Antibody recognition of an archaeal 16S rRNA aminocarboxypropyltransferase

An arginine near the end of a short, lysine-rich helix marks this site on the 16S rRNA aminocarboxypropyltransferase of a Candidatus Bathyarchaeota archaeon. The binder is an antibody Fv. All structures and binding effects described here are computed predictions, not measurements.

Target sequence: MKLYIWHLKQCDPSKCTGLKLGRKGFASLIYSRHQIPKGSILLNPLALEVLSPIDRFQAEKGGLLVLDCSWERVEESFHVKIPALNRCLPYLVAANPTNYGKPTKLSSAEAMAAALYILGFYDAARRILSIFKWGPTFLDLNREALDSYSRAQSSVQVLEAQRLFMPERNNRYSESET

Starting Fv: VH: QVQLVQSGAEVKKPGASVKVSCKASGYTLTDYQMSWVRQAPGQGLEWMGVIYRGGYKEYAQKLQGRVTMTTDTSTSTAYMELRSLRSDDTAVYYCARWDKLRSDVWGQGTTVTVSS VL: DIQMTQSPSSLSASVGDRVTITCRASEDIDDDLSWYQQKPGKAPKLLIYAADKLETGVPSRFSGSGSGTDFTLTISSLQPEDFATYYCQQDHSLWTFGQGTKLEIK

Co-folded model of the target and the binder:
Amino acid sequence: MKLYIWHLKQCDPSKCTGLKLGRKGFASLIYSRHQIPKGSILLNPLALEVLSPIDRFQAEKGGLLVLDCSWERVEESFHVKIPALNRCLPYLVAANPTNYGKPTKLSSAEAMAAALYILGFYDAARRILSIFKWGPTFLDLNREALDSYSRAQSSVQVLEAQRLFMPERNNRYSESET
Amino acid sequence: QVQLVQSGAEVKKPGASVKVSCKASGYTLTDYQMSWVRQAPGQGLEWMGVIYRGGYKEYAQKLQGRVTMTTDTSTSTAYMELRSLRSDDTAVYYCARWDKLRSDVWGQGTTVTVSS
Amino acid sequence: DIQMTQSPSSLSASVGDRVTITCRASEDIDDDLSWYQQKPGKAPKLLIYAADKLETGVPSRFSGSGSGTDFTLTISSLQPEDFATYYCQQDHSLWTFGQGTKLEIK
Repeated sequence: MKLYIWHLKQCDPSKCTGLKLGRKGFASLIYSRHQIPKGSILLNPLALEVLSPIDRFQAEKGGLLVLDCSWERVEESFHVKIPALNRCLPYLVAANPTNYGKPTKLSSAEAMAAALYILGFYDAARRILSIFKWGPTFLDLNREALDSYSRAQSSVQVLEAQRLFMPERNNRYSESET
Repeated sequence: QVQLVQSGAEVKKPGASVKVSCKASGYTLTDYQMSWVRQAPGQGLEWMGVIYRGGYKEYAQKLQGRVTMTTDTSTSTAYMELRSLRSDDTAVYYCARWDKLRSDVWGQGTTVTVSS
Repeated sequence: DIQMTQSPSSLSASVGDRVTITCRASEDIDDDLSWYQQKPGKAPKLLIYAADKLETGVPSRFSGSGSGTDFTLTISSLQPEDFATYYCQQDHSLWTFGQGTKLEIK
């Protein structure tokens, strides 16, 4: 499957995990909107539809694209939707050093690996994470969640599955003096 | 068989430019990234820059502004152009393919001599 | 930039000897390190990648170890064809080569 990193040079190059994937040759580095493959799947945290295993065929055909910059700046630069199938990720917990343990604060590499795993490309997800010390930890932290998402048969079933892993509405720790 | 075949030796005067070619065979050029590395006489290896899959480029800071790396997919050839040549640019220039975690294929090298 | 320092700069050894060459990175580079052999007038040849992975077709007498900042190339039983200069290279952030180790056979 073809993997793409859309790099807009907005992050510290030493901290950009998507740039590291591209520099290591695990993904193609693209830098303009015109390089976006038609029919690709774009991981977009602002998307309304969650990624599910039913997206596998489209991902194999068009590729998987992750943005390595702020989504606010991309939307400011483009007044129309990106010409790709937009998907967000379900609930997952970050393992990268900057956001360790934080819900939904995934690095670009974690986002791509999670998408690969949900789509059933387990070895590919493991391979791209292997170039980061914290990479195996991401899979350990999210093993049960990722396995549940990868067995789902629709985006609705992914949304149902994520409820098992999300903090309850009345999370005692987040509602206490912390 | 995967091969990188480079253009022949060149002799240049200071202030001129040189463009070294690297013809790829046995694989699709744009499926891999290509680095350029040089070696001055009696010296170690020096990375010059890279063109990634998708056309994104990064150059060594000391060469920024003097170097351009390109590809021509119709001829399966990568190019490195170094401008405003100086005597300390005398070196053997290599192209090297990068395959994920390793640089597995190197060109034979191109000697560039800059003398006044 | 990440600096790579090799030791020793040169060494002499006899056929059959165990040879060890070291490489130190100026910062943590995980296992993002390759070892190359270069003979006079030839392009570098990849021996080891990802610190300890042997490239296809390289004799098993070559091995690599280390992670973080300290890395080692070992030749378990030196052969006459191993006379060369050896380079380490990091790919953690762009590329940086060590200055080289010239191995001479006694």

Numbering is sequential along each chain. Binder residues carry VH or VL, and unprefixed residues belong to the target. Each trial is compared with the parent sequence, the best design so far.

The arginine is Arg23, initially met by VH Gln33, VH Tyr52, VH Glu58 and VL Leu94. Aspartates in VL pair with Lys20, Lys24 and Lys133, while CDR-H2 lies along the stretch from Gly25 to Tyr31.

The first trial combines VH p.Gln33Trp, VH p.Lys100Trp and VL p.Asp30Val. From what the model says, this likely diminishes binding greatly. In the parent, the VH residues hydrogen-bond to the backbone of Arg23 and Lys24, and VL Asp30 pairs with Lys20 and Lys133. The variant has no reliable placement, so crowding by the indole rings is only a possible cause.

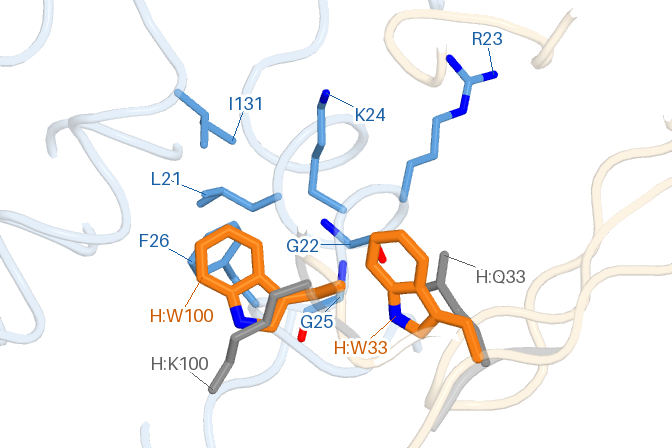
VH p.Lys100Trp and VH p.Gln33Trp, overlaid on the parent's pose near Arg23, Lys24 and Phe26, with old side chains gray, new ones orange and target residues blue. Only one of the repeated predictions is pictured each time, with dashes for its possible hydrogen bonds; the text goes by what most predictions agree on, which may be fewer bonds.

Following VH p.Arg53Met and VH p.Trp98Gln, the complex is predicted to be less stable. VH Met53 rests on Gly25, Ala27 and Ser28 but lacks the arginine's hydrogen bonds to the backbone of Gly25 and Leu29. VH residue 98, in CDR-H3, only grazes Arg23 and Lys24 in either form. Either mutation could be responsible.

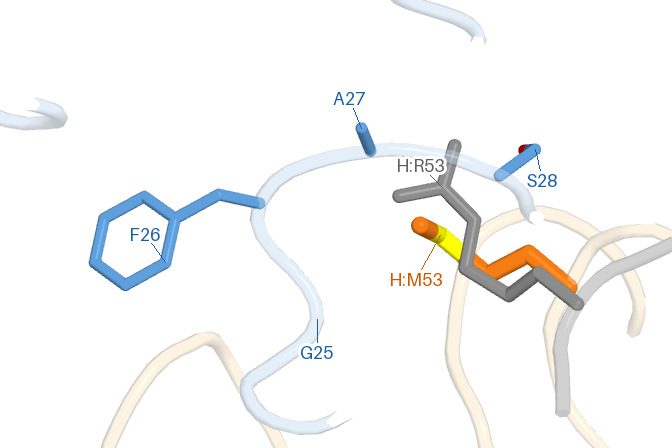
VH p.Arg53Met beside Gly25, Ala27 and Ser28.

Together, VH p.Gln33Asn, VH p.Tyr52Leu and VL p.Asp30Asn leave the binder's modelled hold tighter. The shorter amide of VH Asn33 bonds to the backbone of Gly22 as well as Arg23. VH Leu52 adds Gly22 to the tyrosine's contacts with Arg23 and Leu29. VL Asn30 gives up the salt bridges but still leans on Lys133. A closer fit around Gly22 may outweigh the lost charge, and all three mutations carry forward.

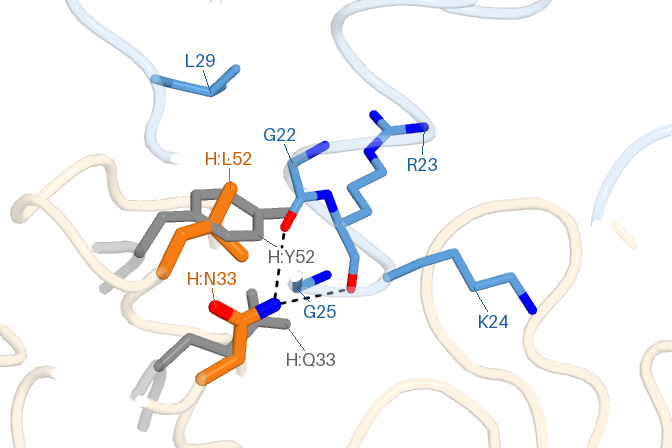
VH p.Tyr52Leu and VH p.Gln33Asn near Gly22, Arg23 and Leu29.

Once VH p.Asn33Gly, VH p.Arg53Ala and VH p.Leu101Pro are made, the predicted interaction is severely undermined. No dependable pose emerges. The side chains that bond to the backbone of Gly22, Arg23 and Gly25 are gone, and proline may distort CDR-H3 where leucine merely brushed Ile131.

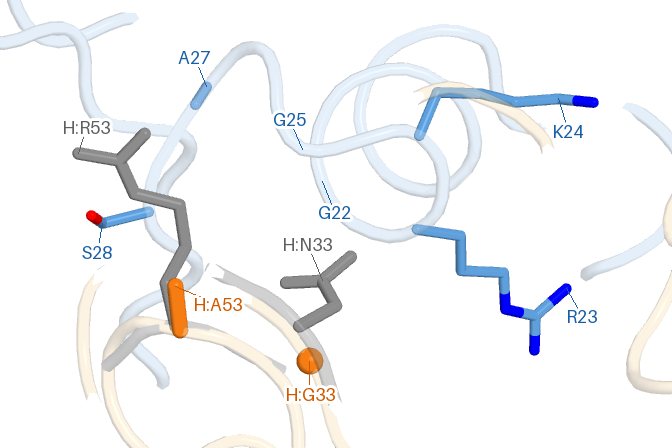
VH p.Arg53Ala and VH p.Asn33Gly beside Gly22, Arg23 and Gly25.

The next trial pairs VH p.Glu58Arg with VL p.Asp32Glu, which the model suggests greatly diminishes binding. The variant cannot be placed with certainty. The VL mutation preserves the charge facing Lys20 and Lys24, whereas the VH mutation turns the salt-bridge partner of Arg23 positive, making repulsion the likelier explanation.

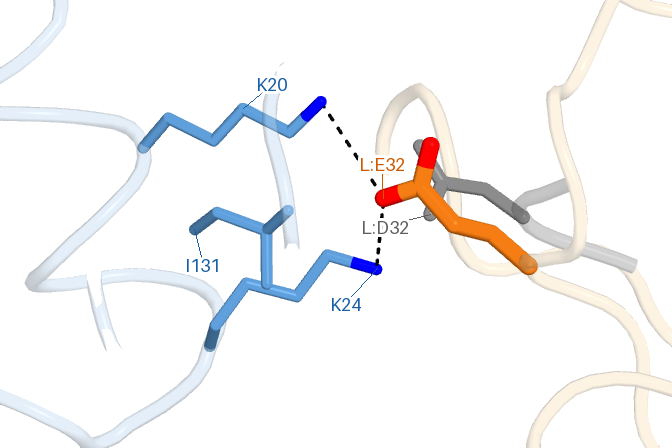
VL p.Asp32Glu near Lys20 and Lys24.

After VH p.Glu58Asp and VH p.Trp98Gln, the computed complex is less stable. The shorter acid still pairs with Arg23. In this parent, VH Trp98 lies against Lys24 and bonds to its backbone; glutamine bonds to the backbone of Arg23 and Lys24 but loses the packing. Both trials containing VH Gln98 fare worse, hinting that the ring is useful.

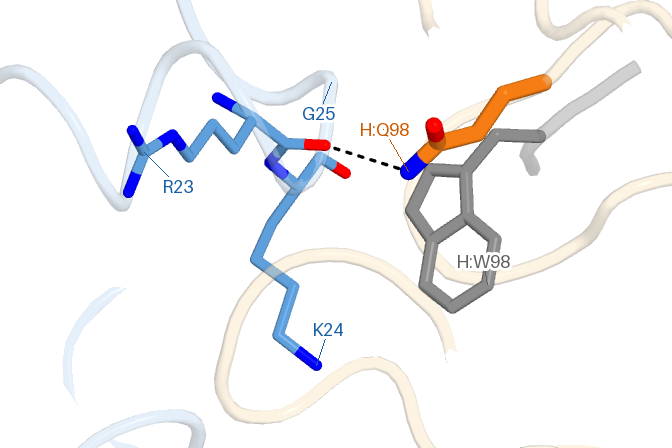
VH p.Trp98Gln beside Arg23 and Lys24.

VH p.Gly55Ala, VH p.Leu101Met and VL p.Leu94Ala leave the predicted hold much looser. VH Met101 gains contact with Lys24, Phe26 and Ile131. However, VH Ala55 loses the glycine's backbone bond to Tyr31, VL Ala94 no longer covers Arg23, and VH Lys100 approaches the like-charged Arg127. These costs apparently exceed the gain.

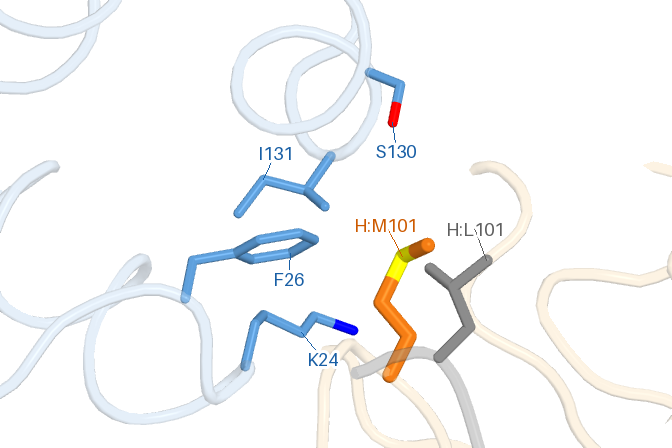
VH p.Leu101Met near Lys24, Phe26 and Ile131.

With VH p.Glu58Met, VL p.Asp28Asn and VL p.Leu94Pro in place, the modelled interaction is badly undermined. There is no trustworthy pose to inspect. The mutations remove the acids paired with Arg23 and Lys133, along with the leucine against Arg23, plausibly leaving that arginine poorly accommodated.

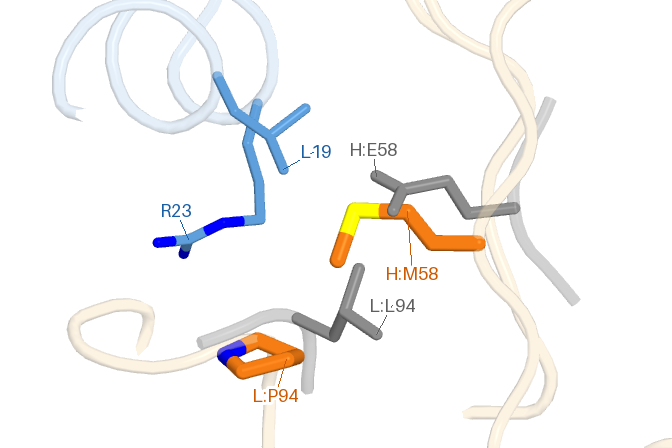
VH p.Glu58Met and VL p.Leu94Pro near Leu19 and Arg23.

VL p.Asp32Glu returns, now with VL p.Ser93Thr, and by the model's account the pair likely enhances binding. The longer acid keeps the salt bridges to Lys20 and Lys24, and threonine, like serine, only skims Arg23. The contacts do not explain the gain, but it supports blaming VH Arg58 for the earlier loss. Both mutations join the parent sequence.

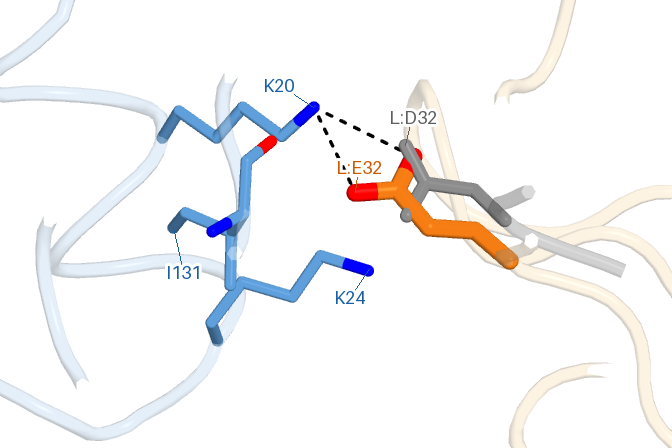
VL p.Asp32Glu beside Lys20, Lys24 and Ile131.

Following VH p.Arg53Ile and VH p.Lys100Gly, the complex is predicted to be far less stable. Isoleucine hardly reaches Gly25 and loses the arginine's hydrogen bonds to Gly25 and Ser28. Glycine gives up the lysine's packing on Gly25 and Phe26. The binder shifts, and VH Asn33 trades the backbone of Gly22 and Arg23 for that of Lys24.

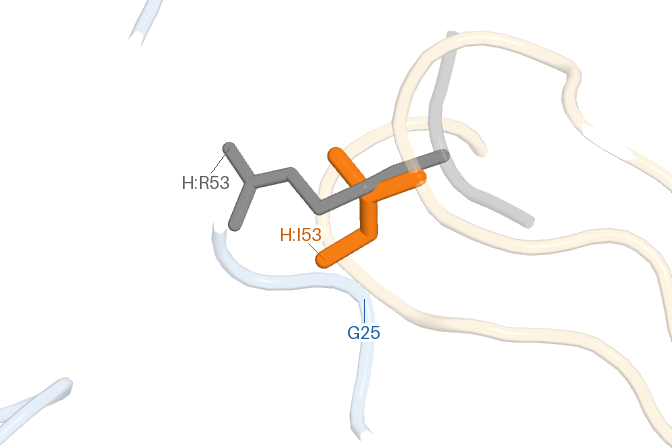
VH p.Arg53Ile near Gly25, with the parent overlaid on the new pose.

VH p.Gly55Thr and VH p.Lys100Gly leave the computed hold looser. VH Thr55 makes no lasting contact, where glycine lightly touched Tyr31. The packing on Gly25 and Phe26 by VH residue 100 is lost again, and VH Asn33 slips to Lys24 as before. The recurring shift suggests that VH Lys100 helps position the binder.

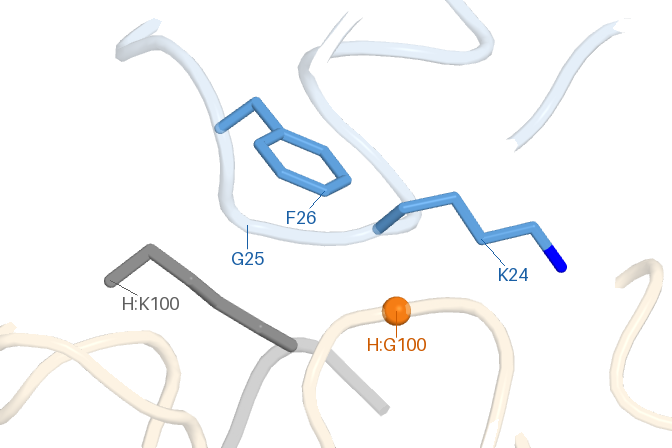
VH p.Lys100Gly beside Lys24, Gly25 and Phe26.

Once VH p.Leu52Phe, VH p.Arg53Pro and VL p.His92Tyr are made, the expected interaction is strongly undermined. Phenylalanine retains the leucine's contacts. Proline, however, withdraws from Gly25 and Ser28, and VL Tyr92 loses the histidine's hydrogen bond to Lys20, making these the more likely causes.

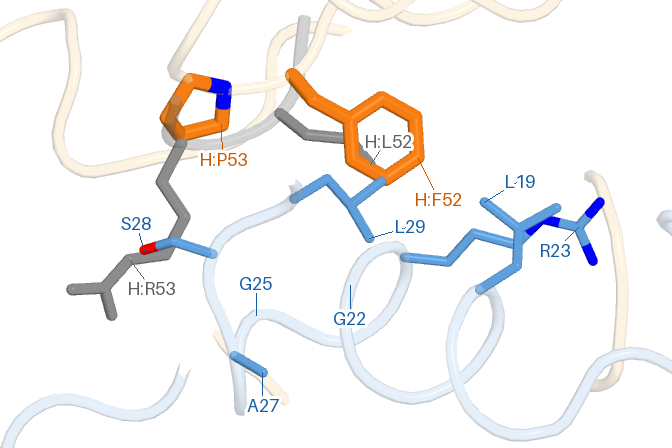
VH p.Leu52Phe and VH p.Arg53Pro along Gly22, Arg23, Gly25, Ser28 and Leu29.

Another trial combines VH p.Leu52Tyr, VH p.Arg53Leu and VL p.Asn30Asp, which the model says likely diminishes binding. VL Asp30 regains a salt bridge to Lys133, and VH Leu53 lies on Gly25 and Ser28 without hydrogen bonds. Both VH Tyr52 and VH Asn33 lose Gly22, again suggesting that the fit there outweighs this extra charge.

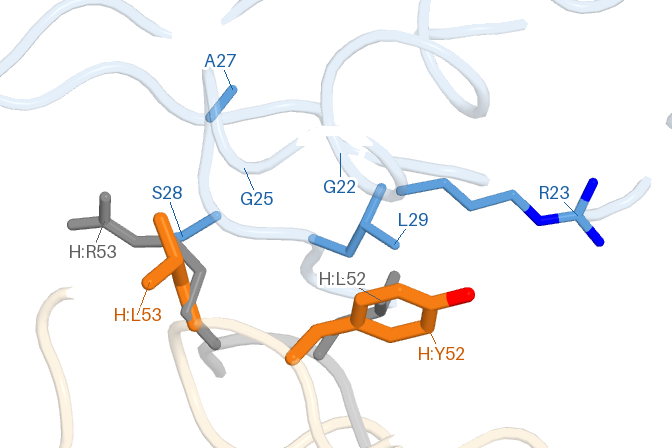
VH p.Arg53Leu and VH p.Leu52Tyr near Gly22, Arg23, Gly25 and Ser28.

After VH p.Asn33Ser and VH p.Gly54Tyr, the modelled complex is less stable. Where glycine made only glancing contact, VH Tyr54 meets Ser28 and Ile30 and bonds through its backbone to Tyr31 and Gln35. Serine, perhaps too short, loses the bonds to Gly22 and Arg23, which may mask any benefit from the tyrosine.

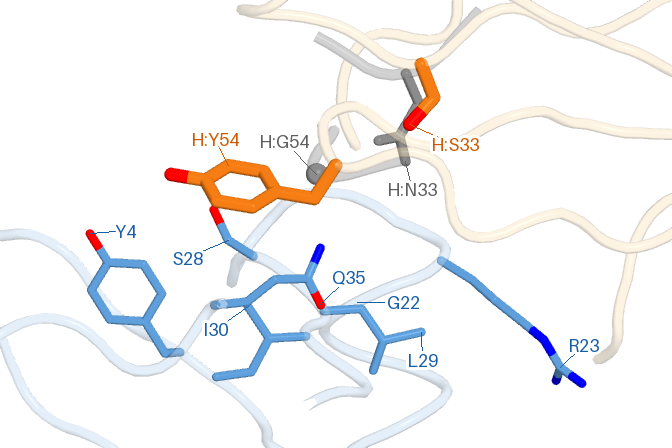
VH p.Gly54Tyr and VH p.Asn33Ser near Gly22, Arg23, Ser28, Ile30 and Gln35.

VH p.Asn33Met, VL p.Asn30Asp and VL p.Glu32Asp leave the predicted hold far looser. The model finds no convincing arrangement. Both aspartates faced the target's lysines in the starting design, so suspicion falls on methionine, which cannot replace the asparagine's hydrogen bonds to Gly22 and Arg23.

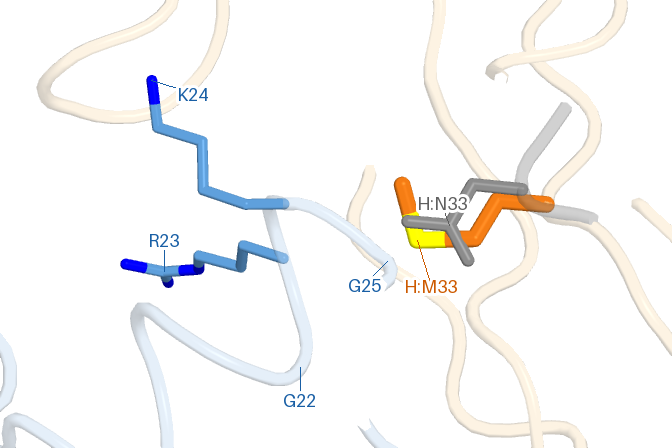
VH p.Asn33Met beside Gly22 and Arg23.

With VH p.Leu52His and VH p.Arg53Met made, the computed interaction is strengthened. Histidine keeps the leucine's packing on Gly22, Arg23 and Leu29 and adds a hydrogen bond to the Gly22 backbone. Methionine exchanges the arginine's hydrogen bonds for a broad contact along Gly25, Phe26 and Ala27, and VH Glu58 now also rests against Arg23. VH Met53 fared worse alongside VH Gln98, so its value may depend on its neighbours. Both mutations are kept.

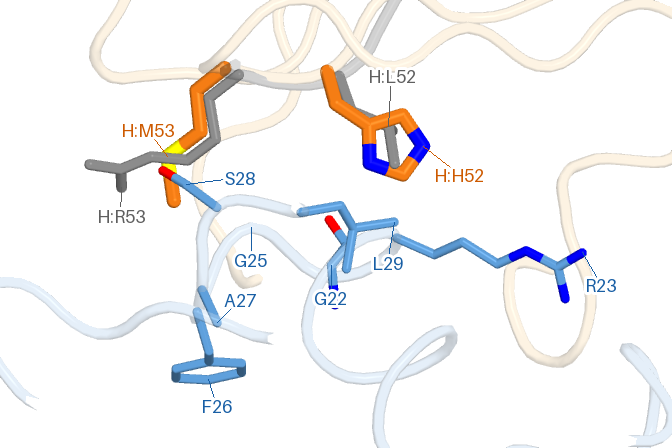
VH p.Arg53Met and VH p.Leu52His along Gly22, Arg23 and Gly25 to Leu29.

This last variant is the best overall, with a confidently modelled interface and far better predicted binding than the start. It carries VH p.Gln33Asn, VH p.Tyr52His, VH p.Arg53Met, VL p.Asp30Asn, VL p.Asp32Glu and VL p.Ser93Thr.

Final Fv: VH: QVQLVQSGAEVKKPGASVKVSCKASGYTLTDYNMSWVRQAPGQGLEWMGVIHMGGYKEYAQKLQGRVTMTTDTSTSTAYMELRSLRSDDTAVYYCARWDKLRSDVWGQGTTVTVSS VL: DIQMTQSPSSLSASVGDRVTITCRASEDINDELSWYQQKPGKAPKLLIYAADKLETGVPSRFSGSGSGTDFTLTISSLQPEDFATYYCQQDHTLWTFGQGTKLEIK

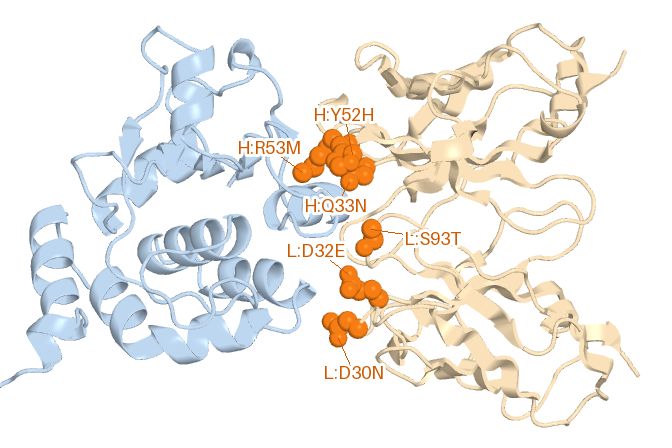
The whole final complex, with the target pale blue, the binder pale orange and side chains that differ from the start as orange spheres.

Although no mutation is tested alone, the predictions favor compact hydrogen-bond donors against the backbone of Gly22 and Arg23, namely VH Asn33 and VH His52. The side chain of Arg23 suits an acid at VH 58 and a leucine at VL 94. Lys20, Lys24 and Lys133 are met by VL Asp28, VL Glu32, VL Asp91 and VL His92, while VL 30 can be neutral. Long, flexible side chains at VH 53 and VH 100 cover Gly25 and Phe26. The best design also retains VH Trp98 against Lys24, VH Gly55 beside Tyr31, and VH Tyr56 against His7, Lys9, Leu29 and Tyr31.

The predictions disfavor a positive or nonpolar replacement for VH Glu58, bulky or very small residues at VH 33, short or branched residues or proline at VH 53, and glycine at VH 100.